The target is a lipid/polyisoprenoid-binding YceI-like domain-containing protein from Arcobacteraceae, and the binder is an antibody variable region with a heavy and a light chain, each numbered sequentially as shown.

Target sequence: MFKILVILSLTLFASANSLTVQNGEITAHTEVLGDNQINPSTKDVKSDLTMTDSIESIKGKIYFDTSSLISDKKTRDEHMYELLNMEKSKTISFDIKSITKIENDYEIKGALTLNGVTKNIKAKISINQKNNEISLNGNFSFNLTDFSMEPPKLMFLTVRNQIDISYHINLEAK

Starting binder: VH: EVQLQQSGAELVKPGASVKLSCTASGFDYTVSFMHWVKQRPEQGLEWIGRIVMRSGGTRYDPKFQGKATITADTSSNSAYLQVSSLTSEDTAVYYCARSRQSRRPLDYWGQGTSVTVSS VL: DIQMTQTTSSLSASLGDRVTISCRASQDIELYLNWYQQKPDGTVKLLIYYALILHSGVPSRFSGSGSGTDYSLTISNLEQEDVATYFCQQSVLYPWTFGGGTKLEIK

Co-folded model of the target and the binder:
């Protein structure tokens, strides 16, 4: 009389931690001849991020409302929101596709969406983890024309096509 | 060369609606806004609103909210103005005009469409 | 809303004259001021944008000046083809608004 004992092995899934923004700032820098101090920024950075067992496992989105970008001039802000098509594109977002360790840093690949246009971005990023705190620091550049935006004209001068992004974001795993 | 061709003159009855068209050629509509401007007889120009051609985003002068509706069809490179609940105050010439993005001027204008509201 | 005022509704001048058309905004419009010409047949075209910049193809006898709330269009060496109505318009904030127009005639 043979009893066949079937042992069901439980596969342990790595638990995913939610990464919430504790504080952060994203700054967009541009210039026009005679004014190199055009630095709209937001401190209202939001996340829908998860991490399982490593920095490379981070996935999801970092985003903010277009209306949270503020410069030193209200009429410039209103013009910027129009250029970014805020009526139809209320958020600007970065969807992380991969994070890969490269020497002492990481390479991040993801999809940047602004003005309703999505483009892939690849850049170096500094990521540091201490216990449940994770900091993201880096910069990258893009051209306005890649996102179907025309560089603004100020009088007879044209604002630079290249936008330099810098960001500092502190996350907490929960 | 950019050209804006508007639909023909309209004679309409009070209480009806009218839909005017503006078809563009020779511009990159992905960076273009289409505006509508009203001119009553012996009057100045009034900005009604605009549409972002690529996305369909609209802005209106509050005086025309609920009265005017601006739409676009990117496949035909066209914008439309619908004016509803017509009264004699709506008798006017209606212009479409294009701007590029970023608060740039109305650099191309259509020929205008005359709308006459009569009983 | 930003009010645009052209106090002179009509103006008569002779061929070869220099004429100046004024436009005042109810608040600072930061040079976002455009000038348009409407011919008697209803044709409208851009003359000057950003207060100062001559649009492509516009004769050099047209010029713009001003800042803040006060702006002007100047036509030097007036020609018969300049018979038209001239409108200023602000583009700094929505809703965009026009001045009441200045009708120019040759006497």
């Amino acid at each position: 009389m043979f009893k066949i004992l079937v042992i069901l092995s439980l596969t342990l899934f790595a638990s995913a931690n939610s990464l919430t923004v504790q504080n952060g700032e994203i700054t967009a820098h541009t210039e026009v001849l005679g004014d190199n101090q055009i630095n709209p920024s937001t401190k209202d950075v939001k996340s829908d991020l998860t991490m399982t067992d490593s920095i490379e496992s981070i996935k999801g989105k970092i985003y903010f409302d277009t209306s949270s970008l503020i410069s030193d001039k209200k009429t410039r802000d209103e013009h910027m929101y129009e250029l970014l098509n805020m009526e139809k594109s209320k958020t600007i977002s970065f969807d992380i596709k991969s994070i890969t360790k490269i020497e002492n840093d990481y390479e991040i690949k993801g999809a940047l969406t602004l003005n309703g246009v999505t483009k892939n971005i690849k850049a170096k990023i500094s990521i540091n983890q201490k216990n449940n705190e994770i900091s993201l620091n880096g910069n990258f550049s893009f051209n306005l024309t890649d996102f179907s935006m025309e560089p603004p004209k100020l009088m007879f001068l044209t604002v630079r096509n290249q936008i330099d992004i810098s960001y500092h974001i502190n996350l907490e795993a929960k | 060369e950019v050209q804006l061709q508007q639909s023909g003159a309209e004679l309409v009855k009070p209480g009806a609606s009218v839909k005017l068209s503006c078809t563009a050629s020779g511009f990159d509509y992905t960076v273009s806004f289409m505006h509508w401007v009203k001119q009553r007889p012996e009057q100045g120009l009034e900005w009604i609103g605009r549409i972002v051609m690529r996305s369909g985003g609209t802005r209106y002068d509050p005086k025309f909210q609920g009265k005017a509706t601006i739409t676009a069809d990117t496949s035909s490179n066209s914008a439309y103005l619908q004016v509803s609940s017509l009264t004699s105050e709506d008798t006017a010439v209606y212009y479409c005009a294009r701007s590029r993005q970023s608060r740039r001027p109305l650099d191309y204008w259509g020929q205008g469409t005359s709308v006459t509201v009569s009983s | 809303d930003i009010q645009m005022t052209q106090t002179t509704s009509s103006l008569s001048a002779s061929l070869g004259d220099r004429v100046t058309i004024s436009c005042r905004a109810s608040q600072d419009i930061e040079l976002y001021l455009n000038w348009y010409q409407q011919k008697p047949d209803g044709t409208v075209k851009l003359l000057i944008y950003y207060a100062l910049i001559l649009h492509s193809g516009v004769p050099s006898r047209f010029s713009g000046s001003g800042s803040g709330t006060d702006y002007s269009l100047t036509i030097s060496n007036l020609e018969q083809e300049d018979v038209a109505t001239y409108f200023c318009q602000q583009s700094v904030l929505y809703p965009w608004t026009f001045g009441g127009g200045t009708k120019l005639e040759i006497k």

Structures and verdicts alike are computed; whether any change strengthens, weakens or preserves binding is a prediction, not a measurement.

The first candidate carries two changes, heavy R50Y and light Y94S. In the parent, heavy Arg50, in CDR-H2, forms salt bridges with the target's Glu82 and Glu87. Light Tyr94, in CDR-L3, hydrogen-bonds to Glu82 and lies against it. Versus the parent, the R50Y/Y94S variant is probably much the weaker binder, and the parent stands. No reliable placement of the new side chains emerges. A likely factor is the loss of Arg50's positive charge opposite two acids, though the pair cannot be separated.

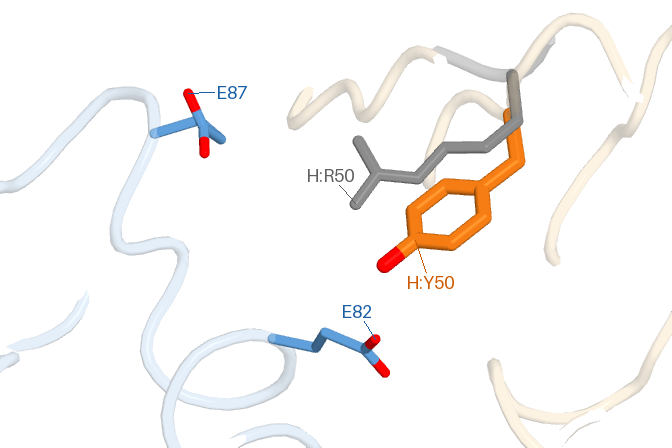
Heavy R50Y in close-up, with the old side chain gray, the new one orange and the target's Glu82 and Glu87 blue. Dashes in these pictures mark polar contacts in a single prediction; the discussion ignores those that don't recur across predictions.

The next candidate combines heavy F33Y, R54K, S102V and R104A. Phe33 (CDR-H1) rests against Glu82; Arg54 (CDR-H2) hydrogen-bonds to Asn115 and touches Ser148; Ser102 (CDR-H3) lies against His79. Arg104, also in CDR-H3, pairs with Glu150, contacts Lys153 and hydrogen-bonds to the backbone of Pro151. Once these four changes are made, the interaction with the target is predicted to be severely undermined, so none is kept. The computed structure is too uncertain to show new contacts. Alanine at 104 gives up the charge facing Glu150, which may contribute.

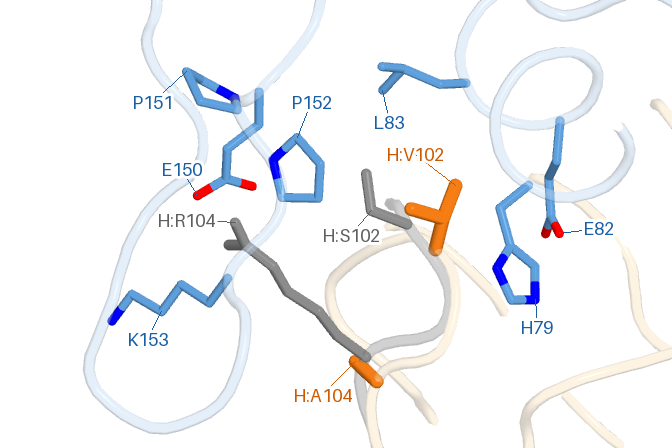
Heavy S102V and R104A, with the target's His79, Glu82, Leu83 and Glu150 to Lys153.

Heavy S102V is now tested alone. The parent's Ser102 sits in CDR-H3 against the target's His79. The S102V substitution is predicted to reduce affinity for the target greatly, and serine stays. The model again gives no trustworthy position for Val102. Valine is similar in size but lacks the hydroxyl; the contacts do not explain so large an effect.

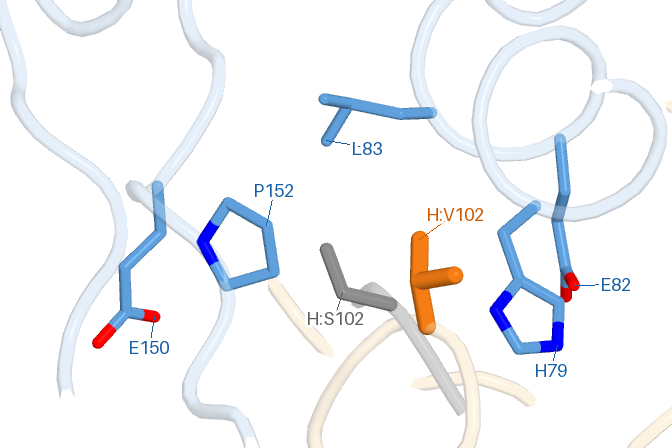
Heavy S102V beside the target's His79, Glu82, Leu83, Glu150 and Pro152.

Another single change, heavy R103K, falls in the same loop. Arg103 hydrogen-bonds to the backbone of the target's Thr75 and to His79, which it also packs against. Versus the parent, the R103K variant is probably far the weaker binder, and arginine is retained. Where Lys103 would settle is unclear. Lysine keeps the positive charge, so loss of charge cannot be the reason, and the contacts leave the result unexplained.

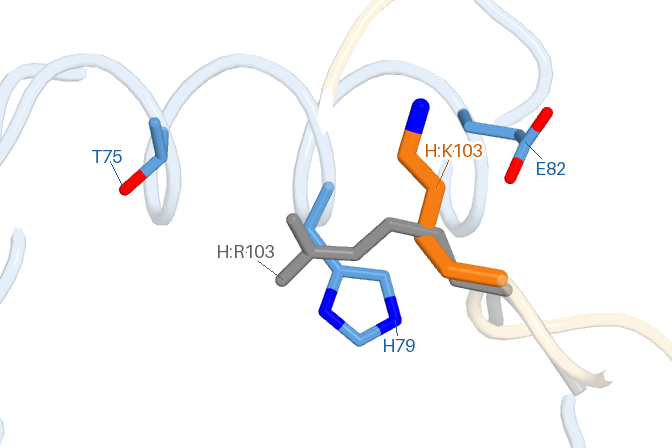
Heavy R103K near the target's Thr75, His79 and Glu82.

Four changes come together in the following candidate: heavy R59N and R100D, with light E30H and Y94R. Heavy Arg59 (CDR-H2) pairs with Glu87, and heavy Arg100 (CDR-H3) with Glu150. Light Glu30 (CDR-L1) forms a salt bridge with Lys73 and hydrogen-bonds to Thr75; light Tyr94 contacts Glu82. Once this set is introduced, the interaction with the target is expected to be badly undermined, and the parent is unchanged. No dependable new contacts can be read. The likeliest trouble is electrostatic: Asp100 would bring a negative charge toward Glu150, while positions 59 and 30 lose charges that matched their partners.

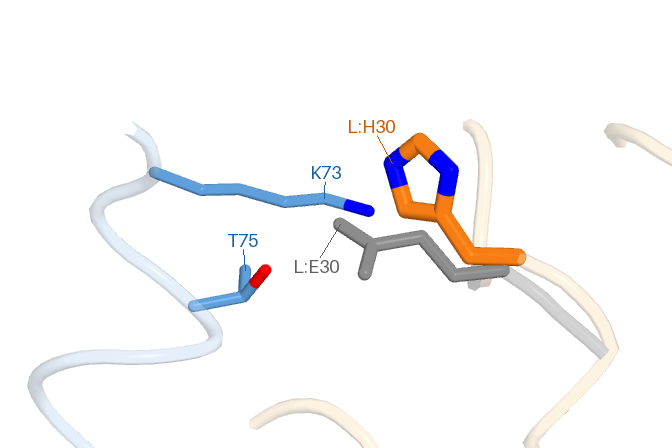
Light E30H laid onto the parent's pose, with the target's Lys73 and Thr75.

The next candidate has heavy F33I and G57T with light Y50W and Y94S. Heavy Phe33 lies on Glu82, while heavy Gly57 (CDR-H2) only grazes Glu87 and Lys88. Light Tyr50 (CDR-L2) covers Leu154 and Met155, and light Tyr94 meets Glu82. The F33I/G57T/Y50W/Y94S substitution is predicted to reduce affinity for the target sharply; the parent carries on. The modelled interface is not well enough defined to compare contacts. Ile33 and Ser94 both remove aromatic surface near Glu82, a plausible but unisolated cause.

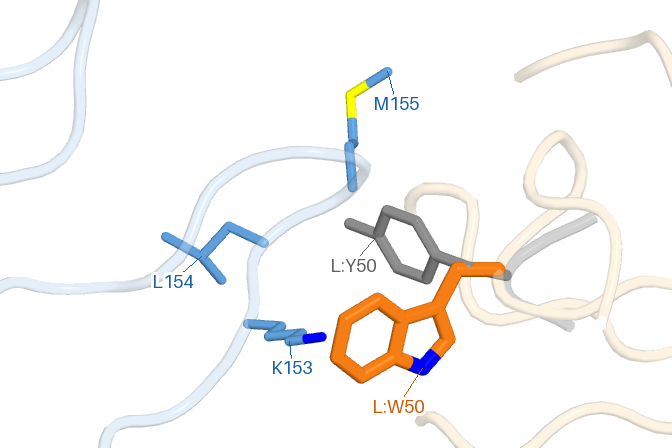
Light Y50W beside the target's Lys153, Leu154 and Met155.

Heavy T30I and R100G are then joined with light Y50F and Y94H. Heavy Thr30 (CDR-H1) makes only marginal contact with Ser148, while heavy Arg100 pairs with Glu150. Light Tyr50 lies on Leu154 and Met155, and light Tyr94 on Glu82. Versus the parent, this variant is probably the weaker binder by a wide margin, and all four changes are dropped. The prediction does not fix the new side chains in place. Glycine at 100 leaves no side-chain charge to answer Glu150, which may be part of the loss.

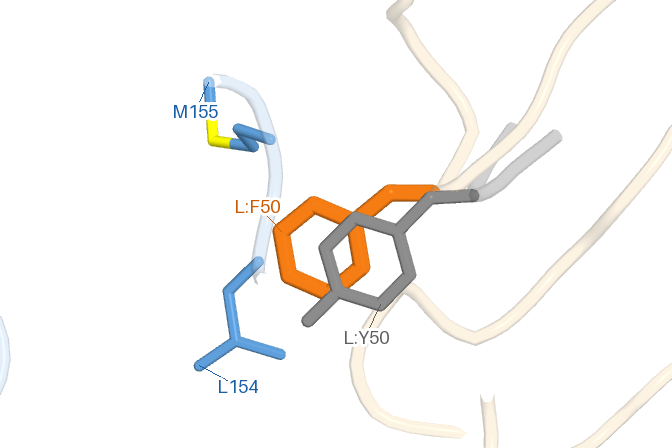
Light Y50F at the target's Leu154 and Met155.

Another candidate brings heavy T58E and S102R together with light L52K and Y94H. Heavy Thr58 (CDR-H2) skims Glu87, and heavy Ser102 rests on His79. Light Leu52 (CDR-L2) brushes Met155, and light Tyr94 contacts Glu82. Once the four are in place, the interaction with the target is predicted to be heavily undermined, leaving the parent as before. The new contacts remain unresolved. One probable contributor is Glu58, which would set a negative charge near the target's own Glu87.

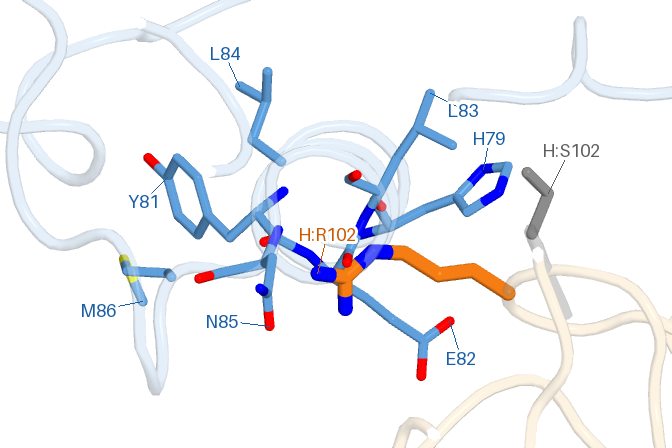
Heavy S102R laid onto the parent's pose, among the target's His79, Glu82, Leu83 and neighboring residues.

The following candidate pairs heavy R100N and R104W with light Y50V and L93Y. Heavy Arg100 and Arg104 both form salt bridges with Glu150. Light Tyr50 covers Leu154 and Met155, and light Leu93 (CDR-L3) packs on Thr75 and Glu78. The combined substitution is predicted to reduce affinity for the target strongly, and the parent is kept. No settled arrangement is available for the replacements. Asn100 and Trp104 together remove two positive charges near Glu150, a reasonable suspect among four changes.

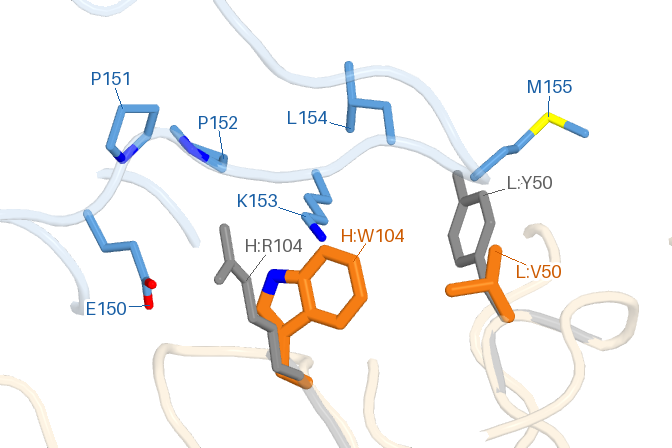
Heavy R104W and light Y50V laid onto the parent's pose, with the target's Glu150 to Met155.

Two heavy-chain changes follow, F33Y and S99R. Phe33 packs on Glu82, while Ser99, in CDR-H3, has no steady target contact. Versus the parent, the F33Y/S99R variant is probably the stronger binder, and both changes enter the new parent. Tyr33 still lies on Glu82, Arg99 forms a salt bridge with it, and Arg59 adds one with Glu78. Gln101 loses its hydrogen bonds to the backbone of Ser148 and Glu150, and Ser102 its packing on His79. Extra positive charge facing an acidic patch probably helps, though the two changes are not tested apart.

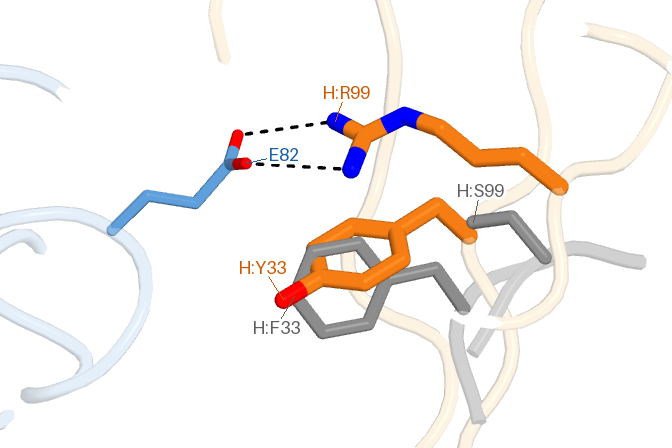
Heavy F33Y and S99R around the target's Glu82.

Next come heavy Y29E and S102V with light Y32F and Y94F. Heavy Tyr29 (CDR-H1) makes no steady contact. Heavy Ser102 now hydrogen-bonds to Glu82, light Tyr32 (CDR-L1) just reaches Leu154, and light Tyr94 hydrogen-bonds to and packs on Glu82. Once the four changes are made, the interaction with the target is predicted to be strengthened, and all four join the parent. Val102 contacts His79, Glu82 and Leu83; Phe32 packs on His79 and Leu154; Phe94 keeps its packing but not its hydrogen bond. Glu29 still touches nothing steadily. Gln101 gains hydrogen bonds to the backbone of Pro151 and Lys153. Added nonpolar contact is the likely benefit, with no single change entitled to the credit.

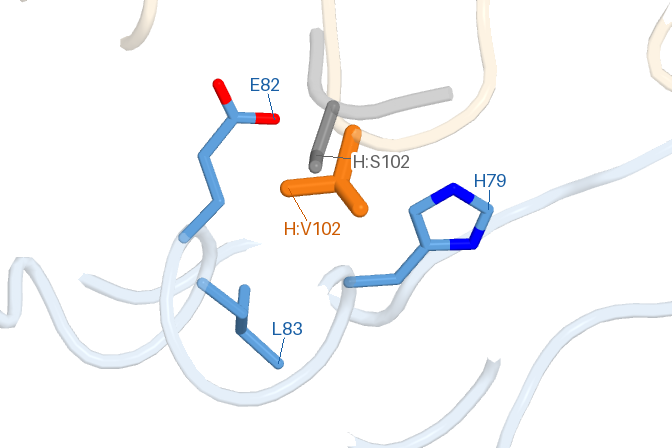
Heavy S102V against the target's His79, Glu82 and Leu83.

The next candidate makes heavy R50H and light L93R. Heavy Arg50 holds salt bridges with Glu82 and Glu87; light Leu93 packs on Thr75 and Glu78. The R50H/L93R substitution is predicted to reduce affinity for the target markedly, so Arg50 and Leu93 remain. His50 barely meets Glu82, and Arg93 hydrogen-bonds to Thr75 but sits close to the like-charged Lys74. Lost salt bridges and this new repulsion probably both count.

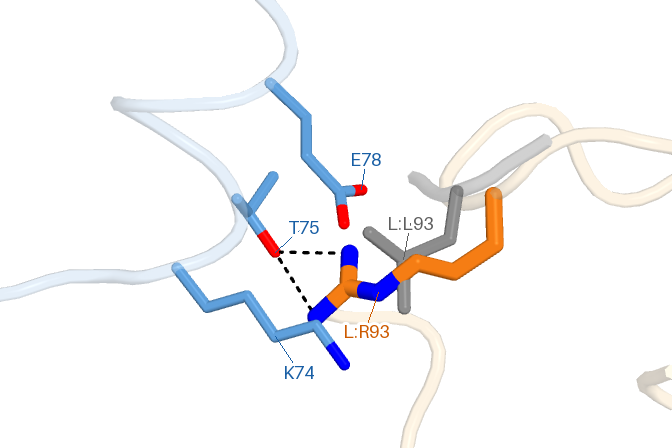
Light L93R near the target's Lys74, Thr75 and Glu78.

Light E30V is a single change in CDR-L1. The parent's Glu30 forms a salt bridge with Lys73, hydrogen-bonds to Thr75 and packs on it. Versus the parent, the E30V variant is probably far the weaker binder, and glutamate stays. Val30 has no steady target contact, and heavy Arg103 loses its hydrogen bond to His79, while heavy Arg54 gains one to Asn115. An uncharged, nonpolar side chain cannot replace the attraction to Lys73, the probable main loss.

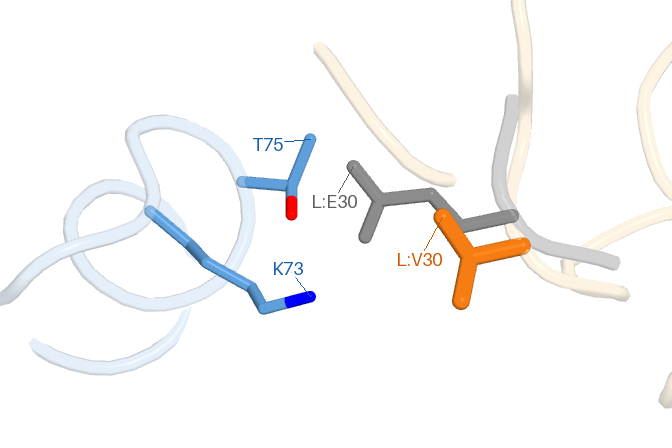
Light E30V beside the target's Lys73 and Thr75.

Heavy R103M returns to CDR-H3. In the current parent, Arg103 hydrogen-bonds to and packs on His79 but lies close to the target's Arg76, another positive charge. Once R103M is made, the interaction with the target is predicted to be strengthened, and Met103 is carried forward. It packs on His79, Pro152, Leu154 and Leu157, and light Tyr50 gains contact with Phe156 and Leu157. Trading a charge near Arg76 for nonpolar contact is the likely advantage.

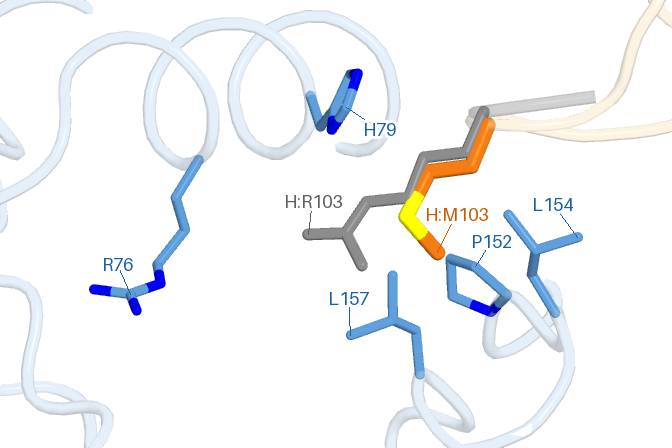
Heavy R103M among the target's Arg76, His79, Pro152, Leu154 and Leu157.

The overall best is this last design, predicted to bind far better than the starting one. It carries heavy Y29E, F33Y, S99R, S102V and R103M, and light Y32F and Y94F.

Final binder: VH: EVQLQQSGAELVKPGASVKLSCTASGFDETVSYMHWVKQRPEQGLEWIGRIVMRSGGTRYDPKFQGKATITADTSSNSAYLQVSSLTSEDTAVYYCARRRQVMRPLDYWGQGTSVTVSS VL: DIQMTQTTSSLSASLGDRVTISCRASQDIELFLNWYQQKPDGTVKLLIYYALILHSGVPSRFSGSGSGTDYSLTISNLEQEDVATYFCQQSVLFPWTFGGGTKLEIK

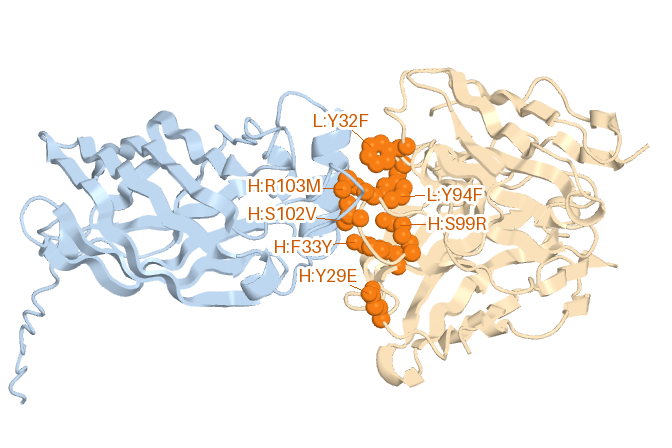
The whole final complex, target pale blue and binder pale orange, with the side chains that differ from the start as orange spheres.

The predictions favor a binder that matches this target's charges around a nonpolar center. Glu78, Glu82 and Glu87 call for positive side chains, supplied by heavy Arg50, Arg59 and Arg99; replacements at 50 and 59 fare badly, though always alongside other changes. Lys73 wants a negative partner, and light Glu30 has the clearest support, since E30V fails alone. Avoid adding positive charge beside Lys74, or negative charge near Glu87 or Glu150.

His79, Leu83 and the stretch from Pro152 to Leu157 favor nonpolar or aromatic contact from heavy Val102 and Met103 and light Phe32 and Tyr50. Tyr50 is best left alone on present evidence, although its replacements are never isolated. At light 94, phenylalanine appears in a favorable set, while serine, histidine and arginine appear only in unfavorable ones, so a large aromatic is the safer choice.

Context matters too: S102V is unfavorable alone in the starting design, yet belongs to a favorable set once Tyr33 and Arg99 are present. A change that fails in one parent may merit another look in a later one.